Nanobody substitutions at the interface with BolA-like protein 3

The starting design is a 124-residue nanobody that sits against BolA-like protein 3 using all three CDR loops and part of its framework.

Target sequence: MSWVIRLLRKSGILLLSRTRNFASGTDGEIKITQILKEKFPLASSVKVVDISGGCGAMYEIHIESEEFKEKKIVQQHQMINQALENEIKDMHGLRIFTSVPKR

Starting design: QVQLVESGGGLVQPGGSLRLSCVASGFTYIPGTRRTMGWFRQAPGKEREGLSLIWLDGDGRTSYSDSVKGRFTISRDNAKNTVYLQMNSLKPEDTAVYYCVAIRNVLGYLYDYWGQGTQVTVSS

Predicted starting complex, target first:
């Protein structure tokens, strides 16, 4: 998995992240946020955005948690994929940004 | 270097149909990743909206926005590296530039590529 990330650009163009105006969260955004807060109770910040422009199948996640401390980025992303294992099978794509809170 | 070339746009009367095509080059299969292609559109003065997405390497699962569900059908021909958007029952509000998009998902990373767009005009 890590060699695949090195073969591809570290991050793509974030064009999809601007597919929604400010509005109340979609059902999918609310559901995913709730699951992440339950699975990562130490998370200081959880933000979920539908980036599919209305298709409801593609999400961007920003999550800050002490639970990511001393883990490689791949492992942090794997923790999130595992937490969402039932939801991911219905998604076309998932963009993840993880961070560790500053102390 | 991924390139997407759309075709099939044009002028059509309300109630008519069009079929858009998007040929992808350089968008190769990579084990352990997921490839998606699809269509977005943007009308003058409006935000870009997603219309439909399709998995390329799996069971061909599709997604549709509510605005086009039932009228538009996405399909793929992997042998030709092509996806299609069949647009039926077209309305004036479907007038927009239609963009093909290709997306690779790698364990929380998304890499998106866009075509130049093709104009669809629905007018009597």
């Amino acid at each position: 998995m890590s060699w695949v990330i090195r073969l591809l650009r570290k991050s793509g163009i974030l064009l999809l992240s601007r597919t929604r105006n400010f509005a109340s969260g979609t059902d999918g955004e609310i559901k995913i946020t709730q699951i992440l807060k339950e699975k990562f109770p130490l998370a200081s910040s959880v933000k979920v955005v539908d980036i599919s422009g209305g298709c409801g199948a593609m999400y961007e996640i920003h999550i800050e948690s002490e639970e990511f401390k001393e883990k490689k980025i791949v492992q942090q992303h794997q923790m999130i994929n595992q937490a969402l294992e039932n939801e991911i099978k219905d998604m076309h794509g998932l963009r993840i940004f993880t961070s560790v809170p500053k102390r | 270097q991924v390139q997407l070339v759309e075709s099939g746009g044009g002028l059509v009367q309300p109630g008519g149909s069009l079929r858009l095509s998007c040929v992808a080059s350089g968008f190769t299969y990579i084990p352990g990743t997921r490839r998606t292609m699809g269509w977005f559109r943007q009308a003058p003065g409006k935000e870009r909206e997603g219309l439909s997405l399709i998995w390329l390497d799996g069971d061909g699962r599709t997604s549709y926005s509510d605005s086009v569900k039932g009228r538009f059908t996405i399909s793929r021909d992997n042998a030709k590296n092509t996806v299609y958007l069949q647009m039926n029952s077209l309305k004036p509000e479907d007038t927009a530039v239609y963009y093909c998009v290709a997306i690779r998902n790698v364990l929380g990373y998304l890499y998106d590529y866009w075509g130049q767009g093709t104009q669809v005009t629905v007018s009597s």

Numbering is sequential along each chain and follows no antibody scheme. CDR1 and CDR2 gather around the target loop from Lys89 to His92. CDR3 lies across the target's His77 helix and the strand from Gly93 to Ile96, while the framework meets target Leu16, Ser52 and Gly53.

All structures and outcomes here come from computation, not from experiment. Each mutant carries substitutions in the binder and is compared with the baseline, the best design so far.

1. Does changing Ile30 to Trp and Thr36 to Gln strengthen binding? No, predicted binding is much weaker. Ile30 has no steady contact, whereas Thr36 rests against target His92 and hydrogen-bonds to its backbone. The longer Gln may spoil that fit, but the mutant cannot be placed reliably and neither substitution is isolated.

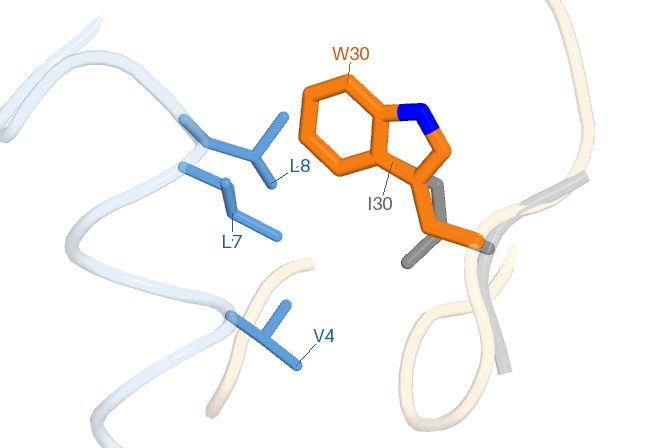
Ile30 to Trp near target Val4, Leu7 and Leu8, with the old side chain gray, the new one orange and target residues blue. In every panel, a dashed line is a polar contact in that particular model; a bond that most other predictions lack is treated as absent in the text.

2. Is binding worse or better with Thr36 to Phe and Leu110 to Tyr? Far worse, by prediction. Leu110 lies against target Met58, Gly93, Leu94 and Arg95, close to where Thr36 holds target His92. Two aromatic rings may crowd this patch, though no dependable pose shows where they go.

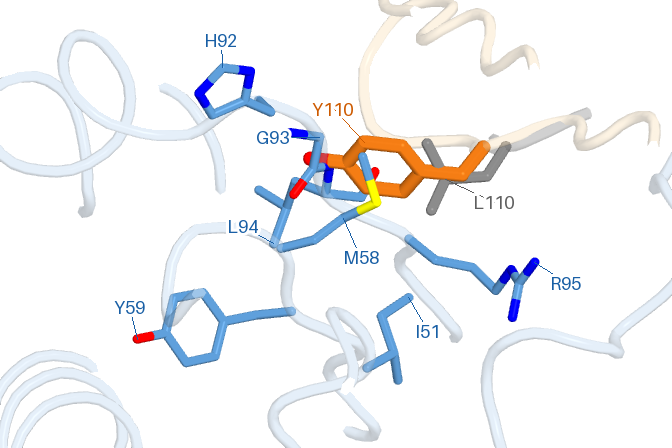
Leu110 to Tyr, overlaid on the baseline pose, with target Met58, Gly93, Leu94 and Arg95.

3. Is Thr33 to Lys with Tyr109 to Val a gain, a loss or neutral? A large predicted loss. Thr33 has no regular partner, but Tyr109 leans on target His77. The short Val may be unable to replace that ring, although the mutant's contacts are uncertain and Lys33 could contribute.

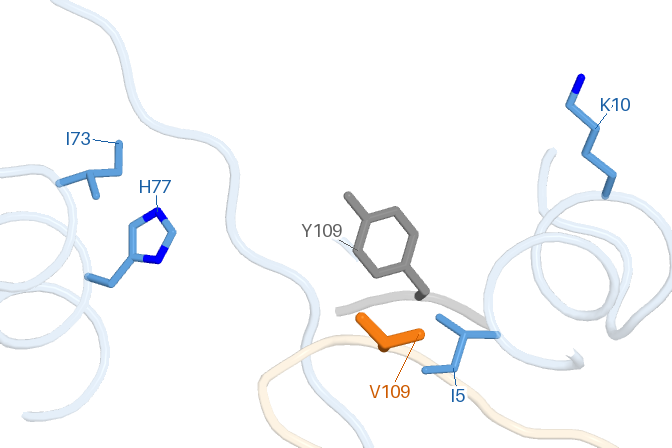
Tyr109 to Val beside target Ile5, Ile73 and His77.

4. Does Asp112 to Tyr make a tighter or a looser binder? A much looser one is predicted. Asp112 only grazes target Gly12, Ile13, Leu15 and Leu16, and the mutant has no trustworthy pose. Such light contacts do not explain the drop.

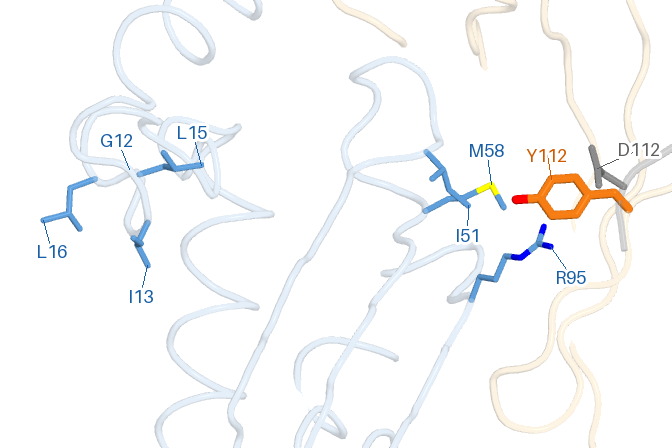
Asp112 to Tyr near target Gly12, Ile13, Leu15 and Leu16.

5. How does binding shift, if at all, with Gly108 to Leu and Tyr111 to Phe? Predicted binding falls sharply. Gly108 forms a backbone-to-backbone hydrogen bond with target Ile96, while Tyr111 has no lasting contact. The mutant's placement is unresolved, but a side chain at 108 could obstruct that close approach.

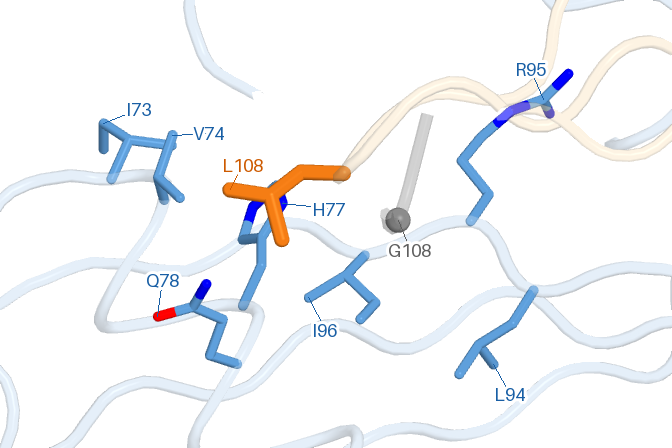
Gly108 to Leu, overlaid on the baseline pose, with target Val74, His77 and Ile96.

6. Do Leu107 to Met and Asp112 to Ser strengthen binding? No, it is expected to weaken greatly. Leu107 nestles against target His77 and Gln78, its backbone hydrogen-bonding to the histidine, while Asp112 is peripheral. Flexible Met might seat less firmly, but the modelled complex is unreliable and either substitution could be responsible.

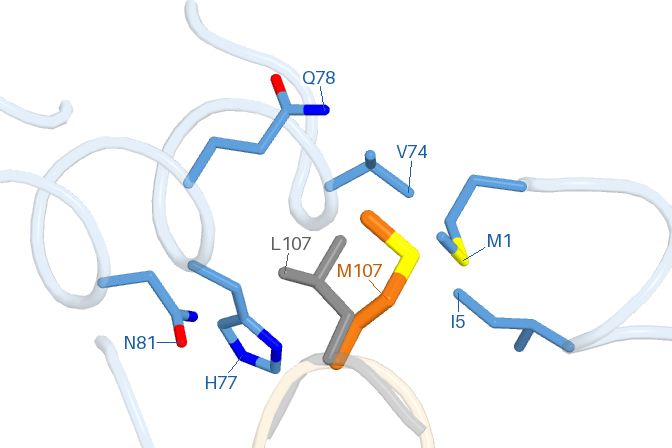
Leu107 to Met, overlaid on the baseline pose, with target His77, Gln78 and Asn81.

7. Is binding worse or better with Tyr109 to Lys? Much worse, as computed. The ring that meets target His77 gives way to a flexible, charged chain, and no convincing pose emerges. This single substitution suggests that the site prefers an aromatic surface.

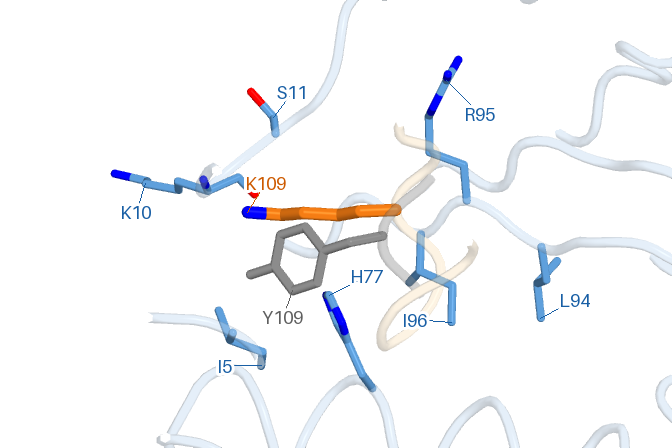
Tyr109 to Lys, overlaid on the baseline pose, with target Ile5, Lys10 and His77.

8. Does Leu53 to Val count as a gain, a loss or neutral? A predicted loss. Leu53 touches both Cys55 and His92 of the target, but Val reaches only the histidine. The pose shifts, separating binder Phe40 from target Ser52 and binder Leu110 from target Met58. New contacts from binder Arg34 and Thr36 apparently do not compensate for the shorter side chain.

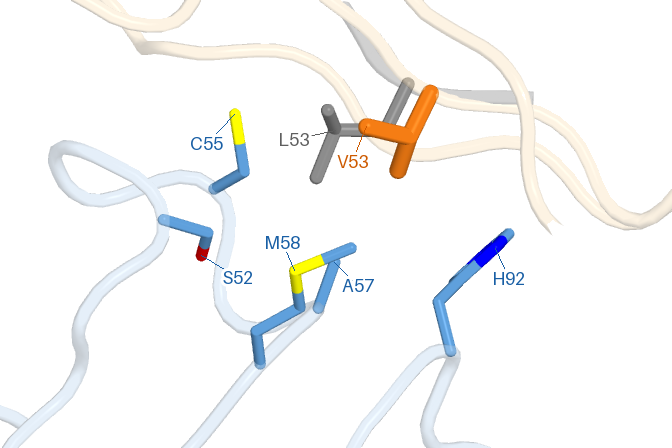
Leu53 to Val beside target Cys55 and His92.

9. Relative to the baseline, is the Thr36 to Gly mutant tighter or looser? Far looser, by prediction. Gly lacks both the hydroxyl and the packing surface that Thr offers target His92, and the binder's position becomes uncertain. The small polar side chain therefore seems to act as an anchor.

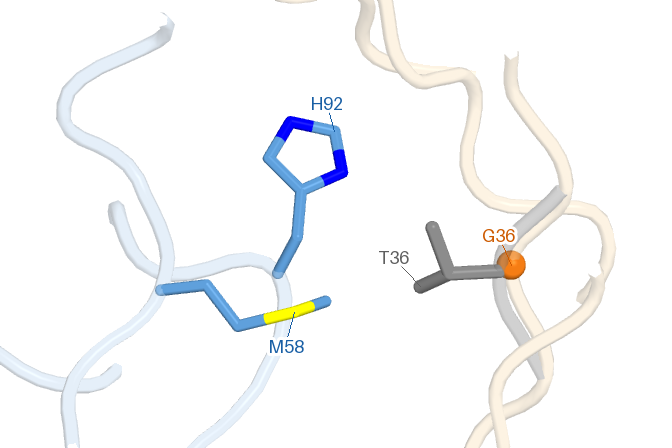
Thr36 to Gly, overlaid on the baseline pose, with target Met58 and His92.

10. Which way, if any, does binding move with Arg61 to Ser and Ile103 to His? Computed binding moves down. Arg61 forms a salt bridge with target Asp90 and a hydrogen bond to the backbone of target Lys89, whereas Ser merely brushes target His92. Binder Trp55 also loses its hydrogen bonds to this loop. His103 still touches target Met58 as Ile does, so position 61 is the likelier cause, though it is not isolated.

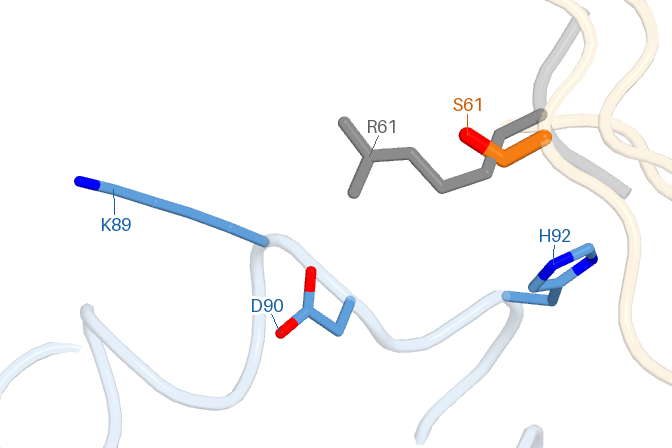
Arg61 to Ser near target Lys89, Asp90 and His92.

11. Does Gly108 to Val strengthen binding? No, predicted binding is far weaker. The baseline pairs its backbone here with target Ile96, and the mutant finds no reliable arrangement. Val branches right beside the backbone, which plausibly hinders the pairing or the loop shape it requires.

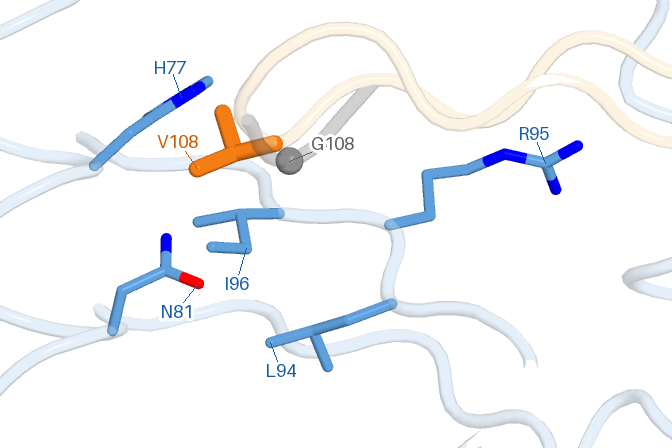
Gly108 to Val, overlaid on the baseline pose, with target His77, Arg95 and Ile96.

12. Is binding worse or better with Arg61 to Lys? Better, as modelled. Lys keeps the salt bridge to target Asp90 and now packs against that residue, giving up the hydrogen bond to target Lys89. The slimmer cation may fit the acidic site more comfortably. Lys61 joins the baseline.

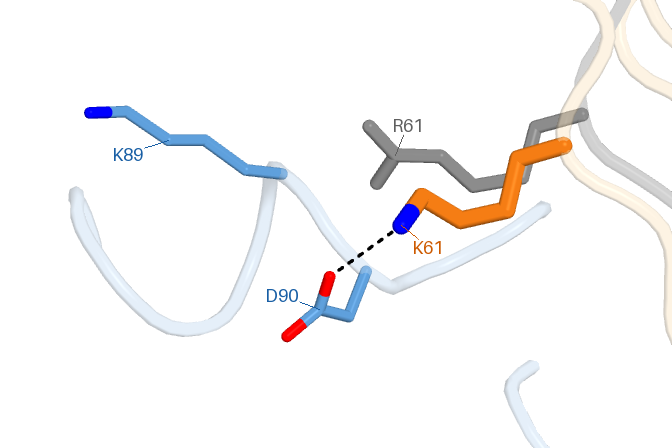
Arg61 to Lys beside target Lys89 and Asp90.

13. Is Trp55 to Asn with Tyr109 to Phe a gain, a loss or neutral? A large predicted gain. Asn55 sheds the packing of Trp against target Lys89 and Met91, yet still hydrogen-bonds to target His92 and the Met91 backbone. Binder Lys61 and Ser63 now press against that histidine, perhaps because there is more room, while binder Asn105 loses its packing with target Gly93. Phe109 keeps target His77 and adds target Ile5, a nonpolar partner suited to a ring without a hydroxyl. The credit cannot be divided, and both substitutions are carried forward.

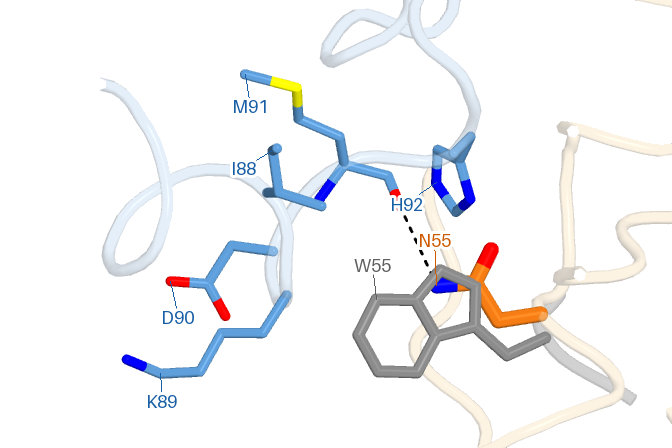
Trp55 to Asn beside target Lys89, Met91 and His92.

14. Against this baseline, is Gly108 to Leu alone tighter or looser? Much looser, by prediction. Leu reaches target Val74 and His77, but the backbone hydrogen bond to target Ile96 disappears and the pose shifts, costing contacts at binder Lys61, Ser63 and Val106. Added hydrophobic contact seems a poor trade for backbone pairing.

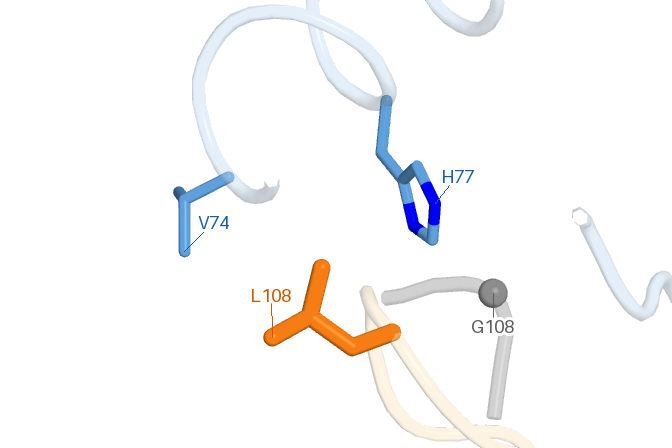
Gly108 to Leu with target Val74 and His77, the baseline overlaid on the mutant's pose.

15. How does binding shift, if at all, with Tyr113 to Gln? Predicted binding stays about the same. Tyr113 only skims target Ser11, and Gln has no consistent partner, so little appears to be at stake. The baseline keeps Tyr.

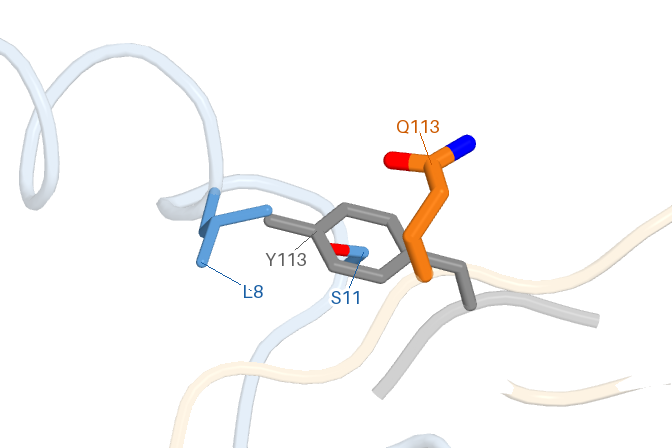
Tyr113 to Gln near target Leu8 and Ser11.

16. Do Arg34 to Gln and Asn55 to Trp strengthen binding? No, computed binding weakens greatly. Arg34 hydrogen-bonds to the backbones of target Ile88 and Met91, and Asn55 holds the same loop. Gln may fall short while Trp brings back bulk. The mutant has no credible pose, although the starting design has one with Trp55, which hints that losing Arg34 matters.

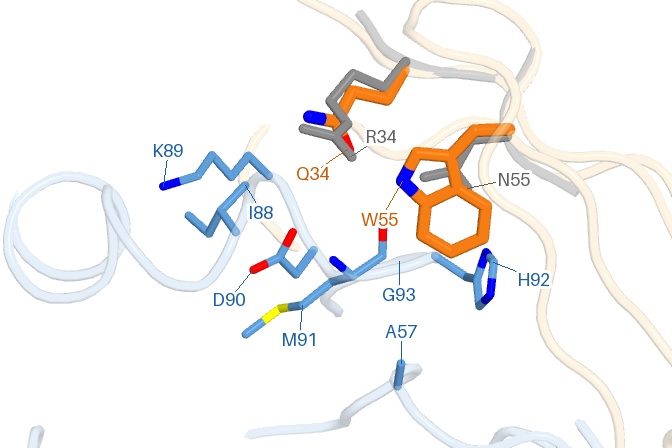
Asn55 to Trp and Arg34 to Gln, overlaid on the baseline pose, with target Ile88, Met91 and His92.

17. Is binding worse or better with Asn55 to Asp and Phe109 to Glu? Worse, as predicted. Asp55 keeps the hydrogen bond to target His92 but loses the one to the target's Met91 backbone, probably because it lacks an amide donor. Glu109 loses target Ile5 and scarcely meets target His77. The pose shifts, and binder Val106 and Leu107 lose some packing. Either acidic residue could account for the decline.

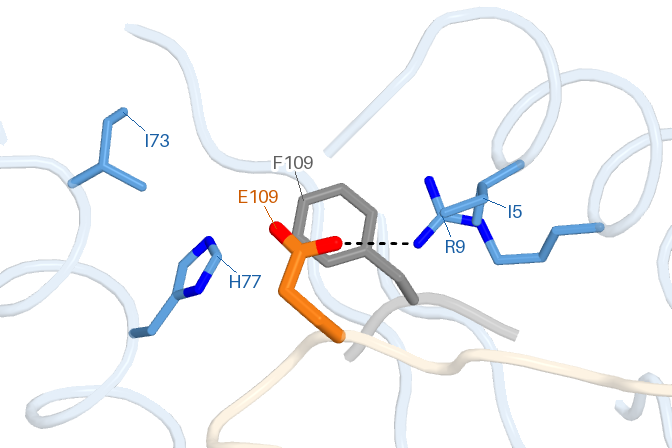
Phe109 to Glu near target Ile5, Arg9 and His77.

The best design overall is mutant 13, which combines Arg61 to Lys, Trp55 to Asn and Tyr109 to Phe. It is predicted to bind far better than the starting design, and its interface is modelled with confidence.

Final design: QVQLVESGGGLVQPGGSLRLSCVASGFTYIPGTRRTMGWFRQAPGKEREGLSLINLDGDGKTSYSDSVKGRFTISRDNAKNTVYLQMNSLKPEDTAVYYCVAIRNVLGFLYDYWGQGTQVTVSS

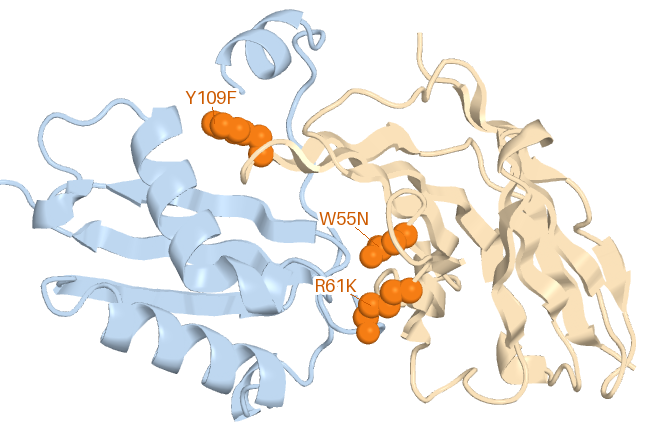
The final complex, with the target pale blue, the binder pale orange and the side chains of Asn55, Lys61 and Phe109 as orange spheres.

Around the target's His92 loop, the predictions favor compact hydrogen-bonding side chains, as in binder Thr36, Asn55 and Ser63. Beside them, the favored design has Arg34 reaching the target backbone, a positive Lys61 against target Asp90, and Leu53, which is long enough to span target Cys55 and His92.

In CDR3, they favor Gly108 for backbone pairing with target Ile96, flanked by nonpolar side chains: Leu107 and an aromatic Phe109 against target His77, and Leu110 over target Met58 and the neighboring strand.

The predictions argue against adding a side chain at binder position 108, removing the one at 36, shortening Leu53, placing a charge at 109 or putting Tyr at 112. Bulk at 36, 55 or 110 and an acid at 55 also look unfavorable, although that evidence comes only from paired substitutions.